Recognition of a putative metal-binding protein by a helical minibinder

The target is a putative metal-binding protein from Desulfomonile tiedjei, and the sequence used may represent one domain of it. Its binding site spans helices, loops and an exposed strand, and mixes hydrophobic side chains with charged ones. The binder has 67 residues and three helices. All structures and binding effects described here are computed, and none has been tested by experiment.

Target sequence: MPVRNDDLIDLRGLCRKRGRQISSNLTVDALEEIELIAKDLGFIEVHLLETSHIVTARWVGLKCRYGCANYNTSWCCPPAAPDLETTRDLLAEYDSALLLVTENCNEHFYRNSGEKRRIQIRQWKSTVALERKLFLMGYYKAFGLPAECCALCKECAYPNQCKFPNEKRPSLEACSIDVFQTLKRLGKSISIVHNIEDSYRSYSLILLT

Starting binder sequence: GEEEFIERVIDALAEEFGLSEEEREYFKEEARKKYKRLKRIPMPPKMQLILLFQAMFKVVEEYKASQ

Predicted complex (target, then binder):
């Protein structure tokens, strides 16, 4: 794949800024630590993104409203989750985000629904745990958008108070984020590991700085 | 690629800080080490270049301050 000239940066301008264009807290050392923490939490891949490249689309939210049994049934789904305009305003407050990948063998989904739920709970909790560790590292605005749906309760207490308020987050898709179009847009800009054909991948975001 | 990124970063720093030929080669090797670490995390090449430059700017700045 040819290298694009639009990746060229005015390094002389960057020298005048004492080398700063990305937050000084986001260093090579910090990124290595983040990758190690994420791997310990069960994420197989960590990608650094510009938030301006995250794709939002109205059809994603409408598909939830008119095609999903979960609409208006949980804190992590619409209408409790941010609408498209709120999501776009939220994304505009950040410059960088982490895209986090978990992978599960499709055989687990064939065996029983309890295993699927257990895997979903683990990835949800891992996303929130990484957010919390990022906050402790100094990323005070870190904000996680876990994959799919919250499964911590068999039935969400919504609209009553969430039983796990520290784990409550809007899901990535509920915020009208088009994960596949985002991956397509980034596929020419970063090396994306080829997916195993018989595996299931889930994508979480953490808005970072 | 990698060597192109390294050369661009070091050329800019050499101009800014007045690096000798020996200093340029030393900092090229340091930049290669940092670039290998950055490659572990997929990211847009623009971010990769900026992060490499920010790291090396700090290294060279501290070196010159200690002279």
């Amino acid at each position: 794949m040819p290298v694009r000239n639009d990746d060229l940066i005015d390094l002389r301008g960057l020298c005048r800024k004492r080398g700063r264009q990305i937050s000084s807290n986001l260093t090579v050392d910090a990124l290595e630590e983040i990758e190690l923490i994420a791997k310990d939490l069960g994420f197989i891949e960590v990608h650094l993104l510009e938030t301006s490249h995250i794709v939002t689309a109205r059809w994603v939210g409408l598909k939830c409203r008119y095609g999903c049994a979960n609409y208006n049934t949980s804190w992590c789904c619409p209408p409790a989750a941010p609408d498209l305009e709120t999501t776009r305003d939220l994304l505009a407050e950040y410059d960088s985000a982490l895209l986090l990948v978990t992978e599960n063998c499709n055989e687990h989904f064939y065996r029983n629904s309890g295993e699927k739920r257990r895997i979903q709970i683990r990835q949800w909790k891992s996303t929130v745990a990484l957010e919390r560790k990022l906050f402790l590292m100094g990323y005070y605005k870190a904000f996680g958008l876990p994959a799919e749906c919250c499964a911590l309760c068999k039935e969400c207490a919504y609209p009553n108070q969430c039983k796990f308020p520290n784990e409550k987050r809007p899901s990535l898709e509920a915020c009208s984020i088009d994960v596949f179009q985002t991956l397509k847009r980034l596929g020419k800009s970063i090396s994306i590991v080829h997916n195993i054909e018989d595996s299931y991948r889930s994508y979480s975001l953490i808005l970072l700085t | 690629g990698e060597e192109e990124f390294i050369e661009r970063v070091i050329d800019a720093l050499a101009e800014e800080f007045g690096l000798s030929e020996e200093e340029r080669e030393y900092f090229k090797e340091e930049a290669r080490k940092k670039y290998k670490r950055l490659k572990r995390i997929p990211m847009p090449p623009k971010m990769q270049l900026i992060l490499l430059f920010q790291a090396m700017f700090k290294v060279v700045e501290e070196y010159k301050a200690s002279q």

The binder's first helix lies against target Leu8, Leu11, Arg12 and Cys15. Its second faces target Val28 and the acidic Asp29, Glu32 and Glu35. The following loop runs beside the target strand from Val46 to Glu50, and the third helix covers target Ile9, Leu14, Arg18 and Ile22. Each variant is made from, and compared with, the best design so far, called the working design.

R8N+F57D probably impairs binding, according to the prediction. In the first helix, Arg8 rests against target Leu8, which the shorter Asn only grazes. In the third, Phe57 covers target Cys15, Arg18 and Gly19, whereas Asp keeps just a faint touch on Arg18. Binder Gln54 also loses its hydrogen bond to the backbone of target Gln21. Both mutations remove packing surface, which may explain the loss, and the starting design stays.

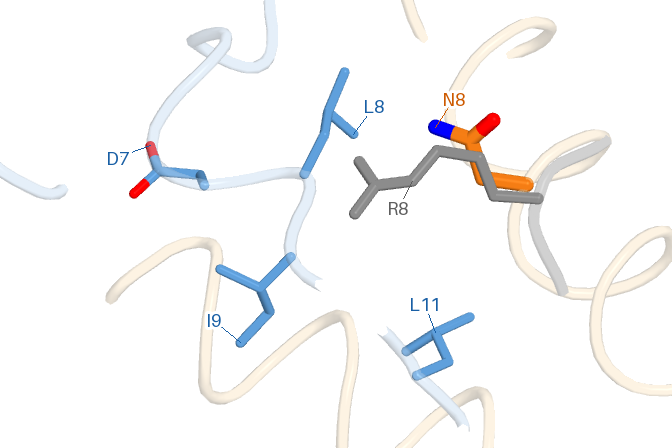
R8N near target Leu8, Ile9 and Leu11, with the old side chain gray, the new one orange and target residues blue. Only one of the repeated predictions is pictured each time, with dashes for its possible hydrogen bonds; some don't hold up in repeat predictions, and the text doesn't count them.

Predicted affinity after P42V+I50L is improved. Loop residue Pro42 forms a backbone hydrogen bond with target Leu48 and touches His47. Val keeps both interactions and adds a backbone bond to target Val46, plausibly because it has the amide hydrogen that proline lacks. In the third helix, Leu50 retains the contacts of Ile with target Ile9 and Ile22 but leaves Gln21. Better pairing with the strand is a likely contributor, although the mutations are not tested separately. Both enter the working design.

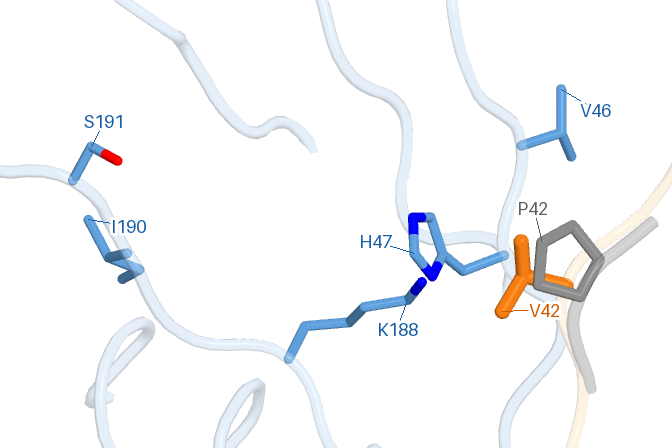
P42V beside target Val46 and His47.

The computed change in binding for I41F+M47L is a large decrease. Loop residue Ile41 sits between a target helix and the strand, touching Leu31, Glu35, Val46, His47 and Leu48. Phe contacts only the helix, at Leu31, Glu32 and Glu35, and binder Val42 loses its bond to target Val46. The ring may be too bulky to let the loop lie against the strand. At the start of the third helix, Leu47 keeps the contacts of Met with target Leu48 and Glu50 but misses Leu49. The pair is discarded.

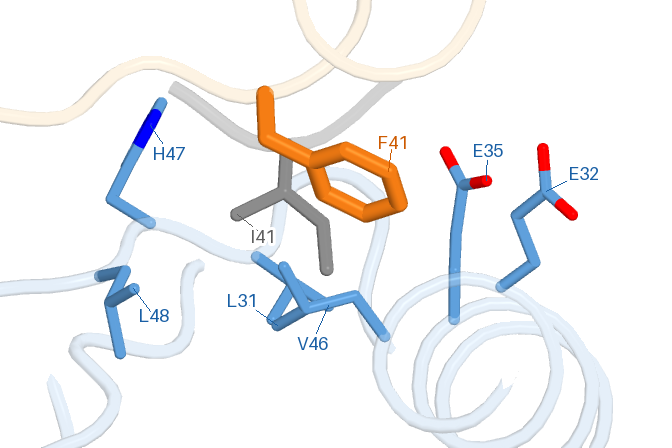
I41F among target Leu31, Glu35, Val46 and Leu48.

If the binder undergoes E16R+I41F, its complex is expected to form far less readily. Arg16, in the first helix, touches target Cys15 as Glu does and adds a hydrogen bond to its backbone. Phe41 again gives up the strand contacts, and the bond from binder Val42 to target Val46 disappears. The repeated pattern points toward Phe41, and neither mutation is kept.

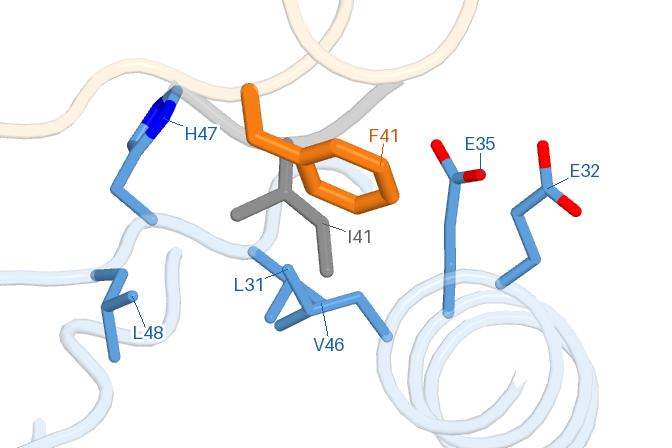
I41F with target Leu31, Glu32, Glu35 and His47.

Against I41F+M43P, the working design is predicted to be much the better binder, and it stays. In that design, loop residues Ile41 and Met43 both lean on target Leu48. The variant cannot be placed reliably on the target, so its contacts offer no explanation.

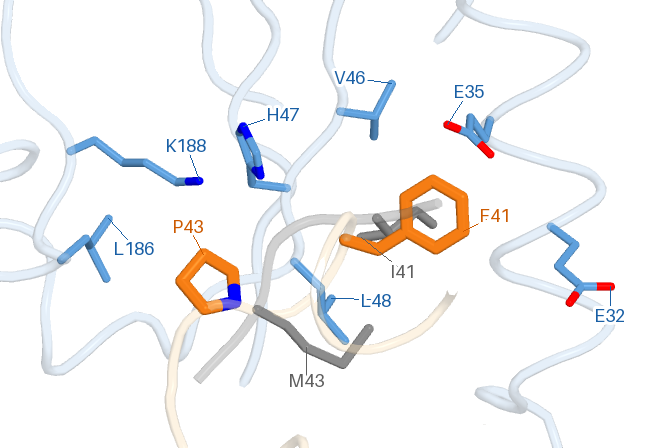
I41F+M43P with target Glu35, Val46, His47 and Leu48.

E7Q+K34Y+I41F is modeled as a probable severe impairment. Position 7, in the first helix, makes no lasting target contact as Glu or Gln. In the second helix, Tyr34 settles against target Val28, which Lys only brushes. Phe41 nevertheless trades the strand for target Glu32, and binder Val42 loses its bond to target Val46. The added packing apparently cannot compensate, and the variant is dropped.

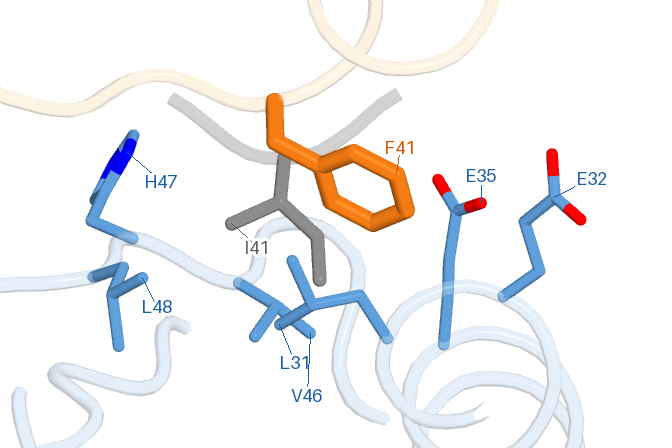
I41F near target Glu32, Glu35, Val46 and His47.

Expected affinity after F5I+E16R+M47L is improved. First-helix position 5 stays clear of the target with either side chain. Arg16 preserves the contact with target Cys15, and Leu47 matches Met against target Leu48, Leu49 and Glu50. Binder Lys46 gains a contact with target Glu50, but such modest changes do not clearly explain the gain. All three mutations are carried forward. Because E16R and M47L are tolerated here, their earlier losses alongside I41F more likely stem from Phe41.

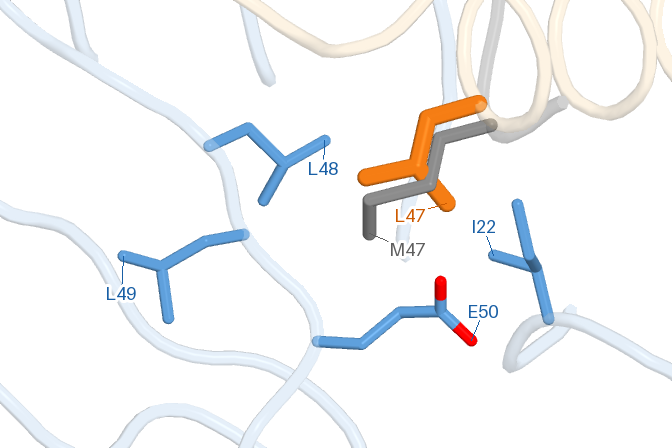
M47L beside target Leu48, Leu49 and Glu50.

For K34Y+K39E+I41F, the predicted change in binding is a large decrease. Tyr34 again lies more fully than Lys against target Val28, while second-helix position 39 has no persistent target contact with either charge. Phe41 loses the strand, and binder Val42 its bond to target Val46. Binder Arg8 gains a hydrogen bond to the backbone of target Ile9, but the disturbed loop seems to matter more. The working design is unchanged.

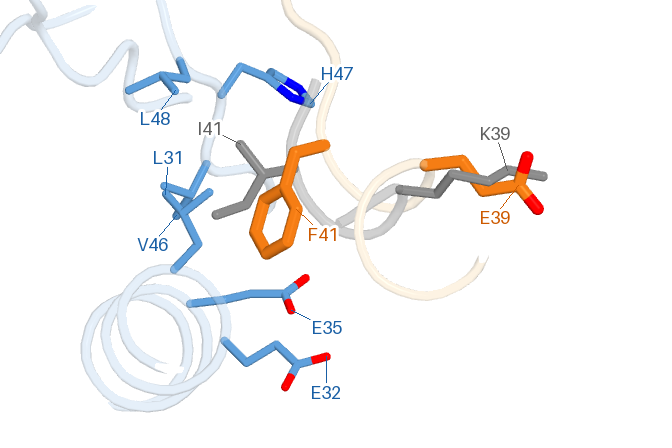
I41F+K39E with target Leu31, Glu32, Glu35 and Leu48.

With L38F+L49I, the complex is expected to form less readily. Phe38, in the second helix, touches target Val28 just as Leu does, and Ile49, in the third, keeps target Ile9 and Leu11. Binder Leu51 shifts from target Leu26 to Thr27. The contacts do not account for the loss, though Ile generally suits a helix less well than Leu. Both leucines remain.

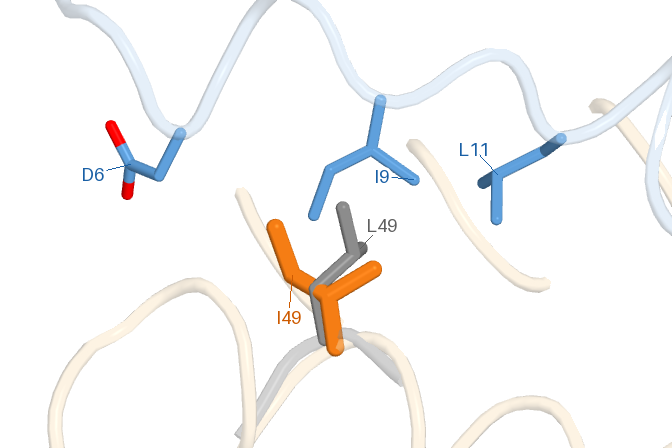
L49I near target Asp6, Ile9 and Leu11.

I41F+M43P, now made on the updated working design, is predicted to leave that design far ahead. This time a placement emerges. Phe41 touches target Glu32 and Glu35 and forms a backbone bond to Leu48, but lacks the packing of Ile against Leu31 and the strand. Pro43 meets target His47 in place of the Leu48 contact made by Met, and binder Val42 loses its bond to target Val46. The loop appears to pair differently with the strand, and the variant is set aside.

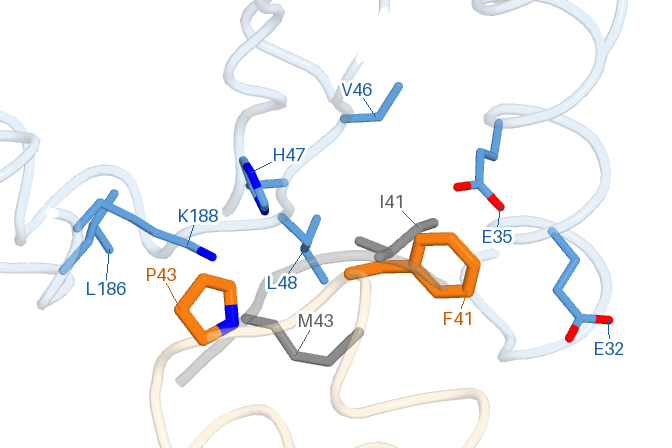
I41F+M43P beside target Glu32, Val46, His47 and Leu48.

K34Y+I41F+M43P probably impairs binding severely, by the computed estimate. Tyr34 improves on the light touch of Lys, packing against target Val28 and hydrogen bonding to its backbone. Pro43 leaves target Leu48 for His47 and Leu186. Phe41 bonds to the backbone of target Leu48 but loses the strand packing of Ile, while binder Val42 parts from target Val46 and His47. The new contacts seem a poor substitute for the original loop fit, and none of the mutations is retained.

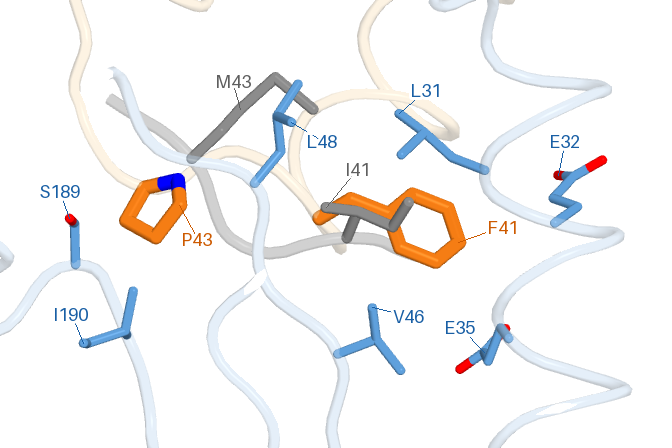
I41F+M43P among target Leu31, Glu35, Val46 and Leu48.

Modeled affinity after E7Q+Y35F is improved. The mutations remove a charge from the first helix and a hydroxyl from the second. Neither position holds a target contact before or after, so the interface does not explain the gain, although an effect on the binder's own fold is possible. Both join the working design.

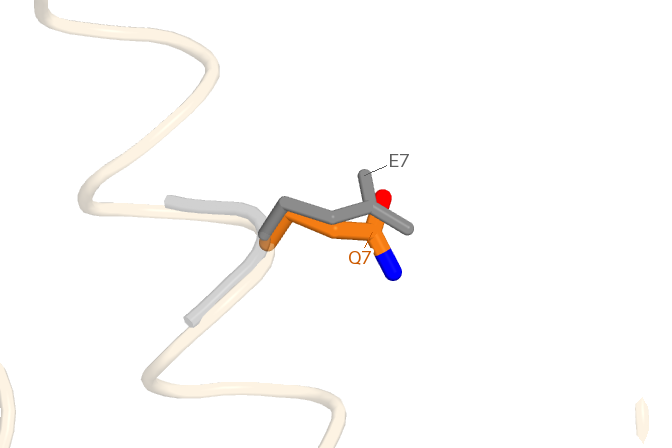
E7Q, with no target residue close enough to be drawn.

The expected change in binding for R37D+E61R is a large decrease. In the working design, second-helix Arg37 lies against target Val28 and forms salt bridges with Asp29 and Glu32, while third-helix Glu61 pairs with target Arg18. The variant has no dependable placement. Each reversal would bring like charges together, a plausible cause of the loss, and the original residues stay.

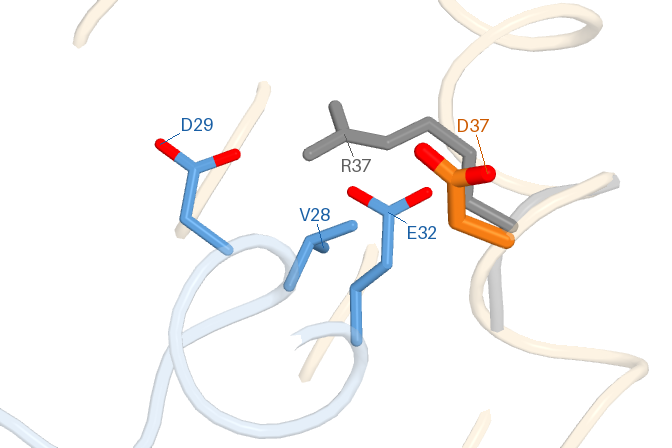
R37D near target Val28, Asp29 and Glu32, with the variant laid onto the earlier design's pose.

If the third helix undergoes Q54L+E61P, the complex is predicted to form much less readily. Gln54 now hydrogen bonds to the backbone of target Leu26, which a Leu side chain cannot do, and the replacement touches target Cys15 instead. Pro61 gives up the salt bridge to target Arg18 and may distort the helix. Binder Ala12, Arg16 and Leu38 also lose their packing, suggesting a wider shift. The pair is rejected.

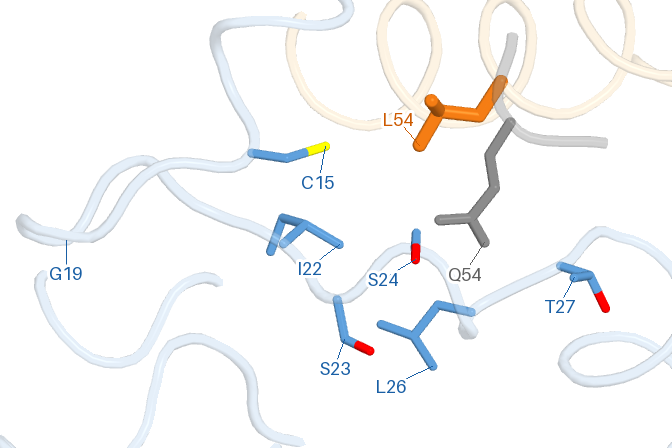
Q54L among target Cys15, Ile22 and Leu26.

Against V42P+L50R, the working design is expected to bind far better, and it is kept. Restoring Pro42 preserves the backbone bond to target Leu48 but removes the one to Val46, and binder Ile41 loses its contact with that residue too. Arg50 abandons the packing of Leu against target Ile22 for a salt bridge with target Asp10. The ion pair apparently cannot offset the lost strand pairing and hydrophobic contact.

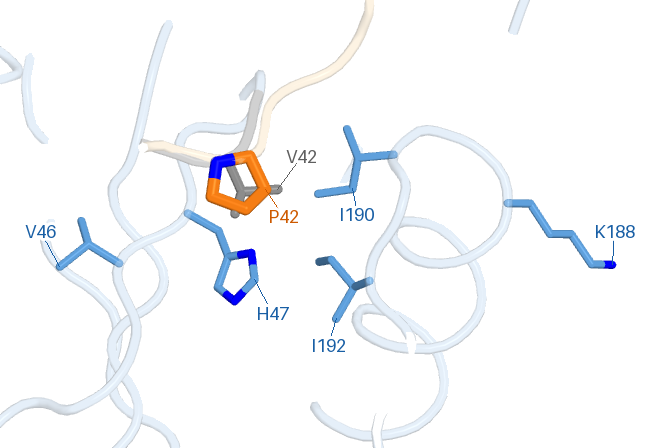
V42P beside target Val46 and His47.

I41F+V42R+L49Y is a probable severe impairment in the prediction. It enlarges binder Ile41 and Val42, which lie along the target strand, and Leu49, which rests on target Ile9. No trustworthy placement results, so crowding is only a conjecture, and the working design stands.

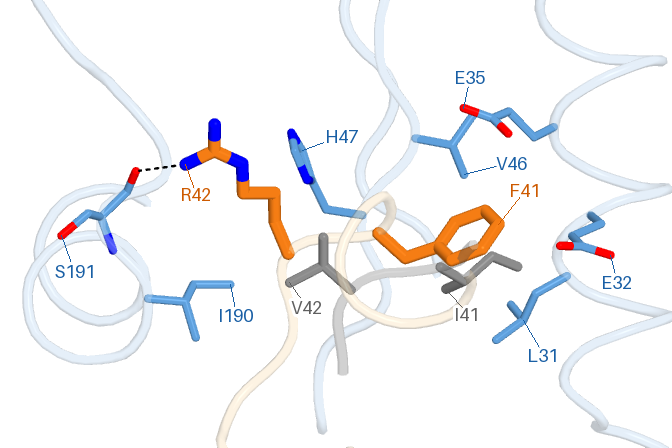
I41F+V42R with target Leu31, Glu35, Val46 and His47.

The best design overall carries F5I+E7Q+E16R+Y35F+P42V+M47L+I50L. It is predicted to bind far better than the starting design, and its interface is modeled with confidence.

Final binder sequence: GEEEIIQRVIDALAERFGLSEEEREYFKEEARKKFKRLKRIVMPPKLQLLLLFQAMFKVVEEYKASQ

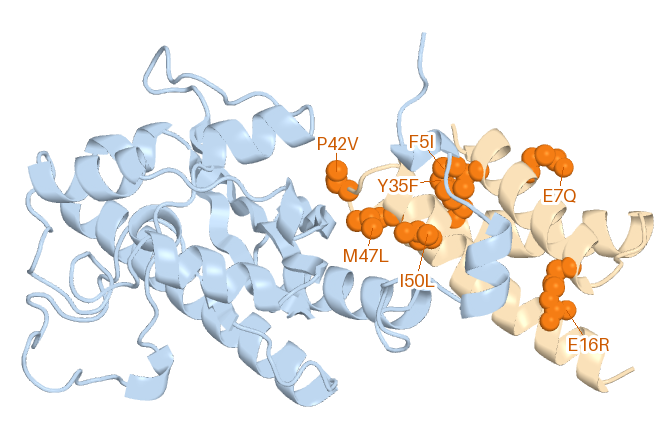
The final complex, with the target pale blue, the binder pale orange and side chains that differ from the start as orange spheres.

The predictions favor a binder whose loop lies closely along the target strand. Ile suits binder position 41, between that strand and target Leu31 and Glu35, and Val suits position 42, where the backbone pairs with target Val46 and Leu48. Met43 and Leu47 continue the hydrophobic cover of the strand. Every variant containing Phe41 is predicted to bind much worse, although that mutation is never tested alone.

Elsewhere, the models favor leucines at binder positions 38, 49 and 50, against target Val28, Ile9 and Ile22 respectively, and aromatic Phe53 and Phe57 around target Cys15. Polar residues need matching partners: binder Arg37 and Arg40 face the target's acidic helix, Lys46 meets target Glu50, Glu61 meets target Arg18, and Gln54 bonds to the target backbone. Though drawn from combined mutations, the predictions argue against a bulky ring at binder position 41, proline at 42, 43 or 61, reversed charges at 37 and 61, and charged replacements for the hydrophobic residues at 50 and 57.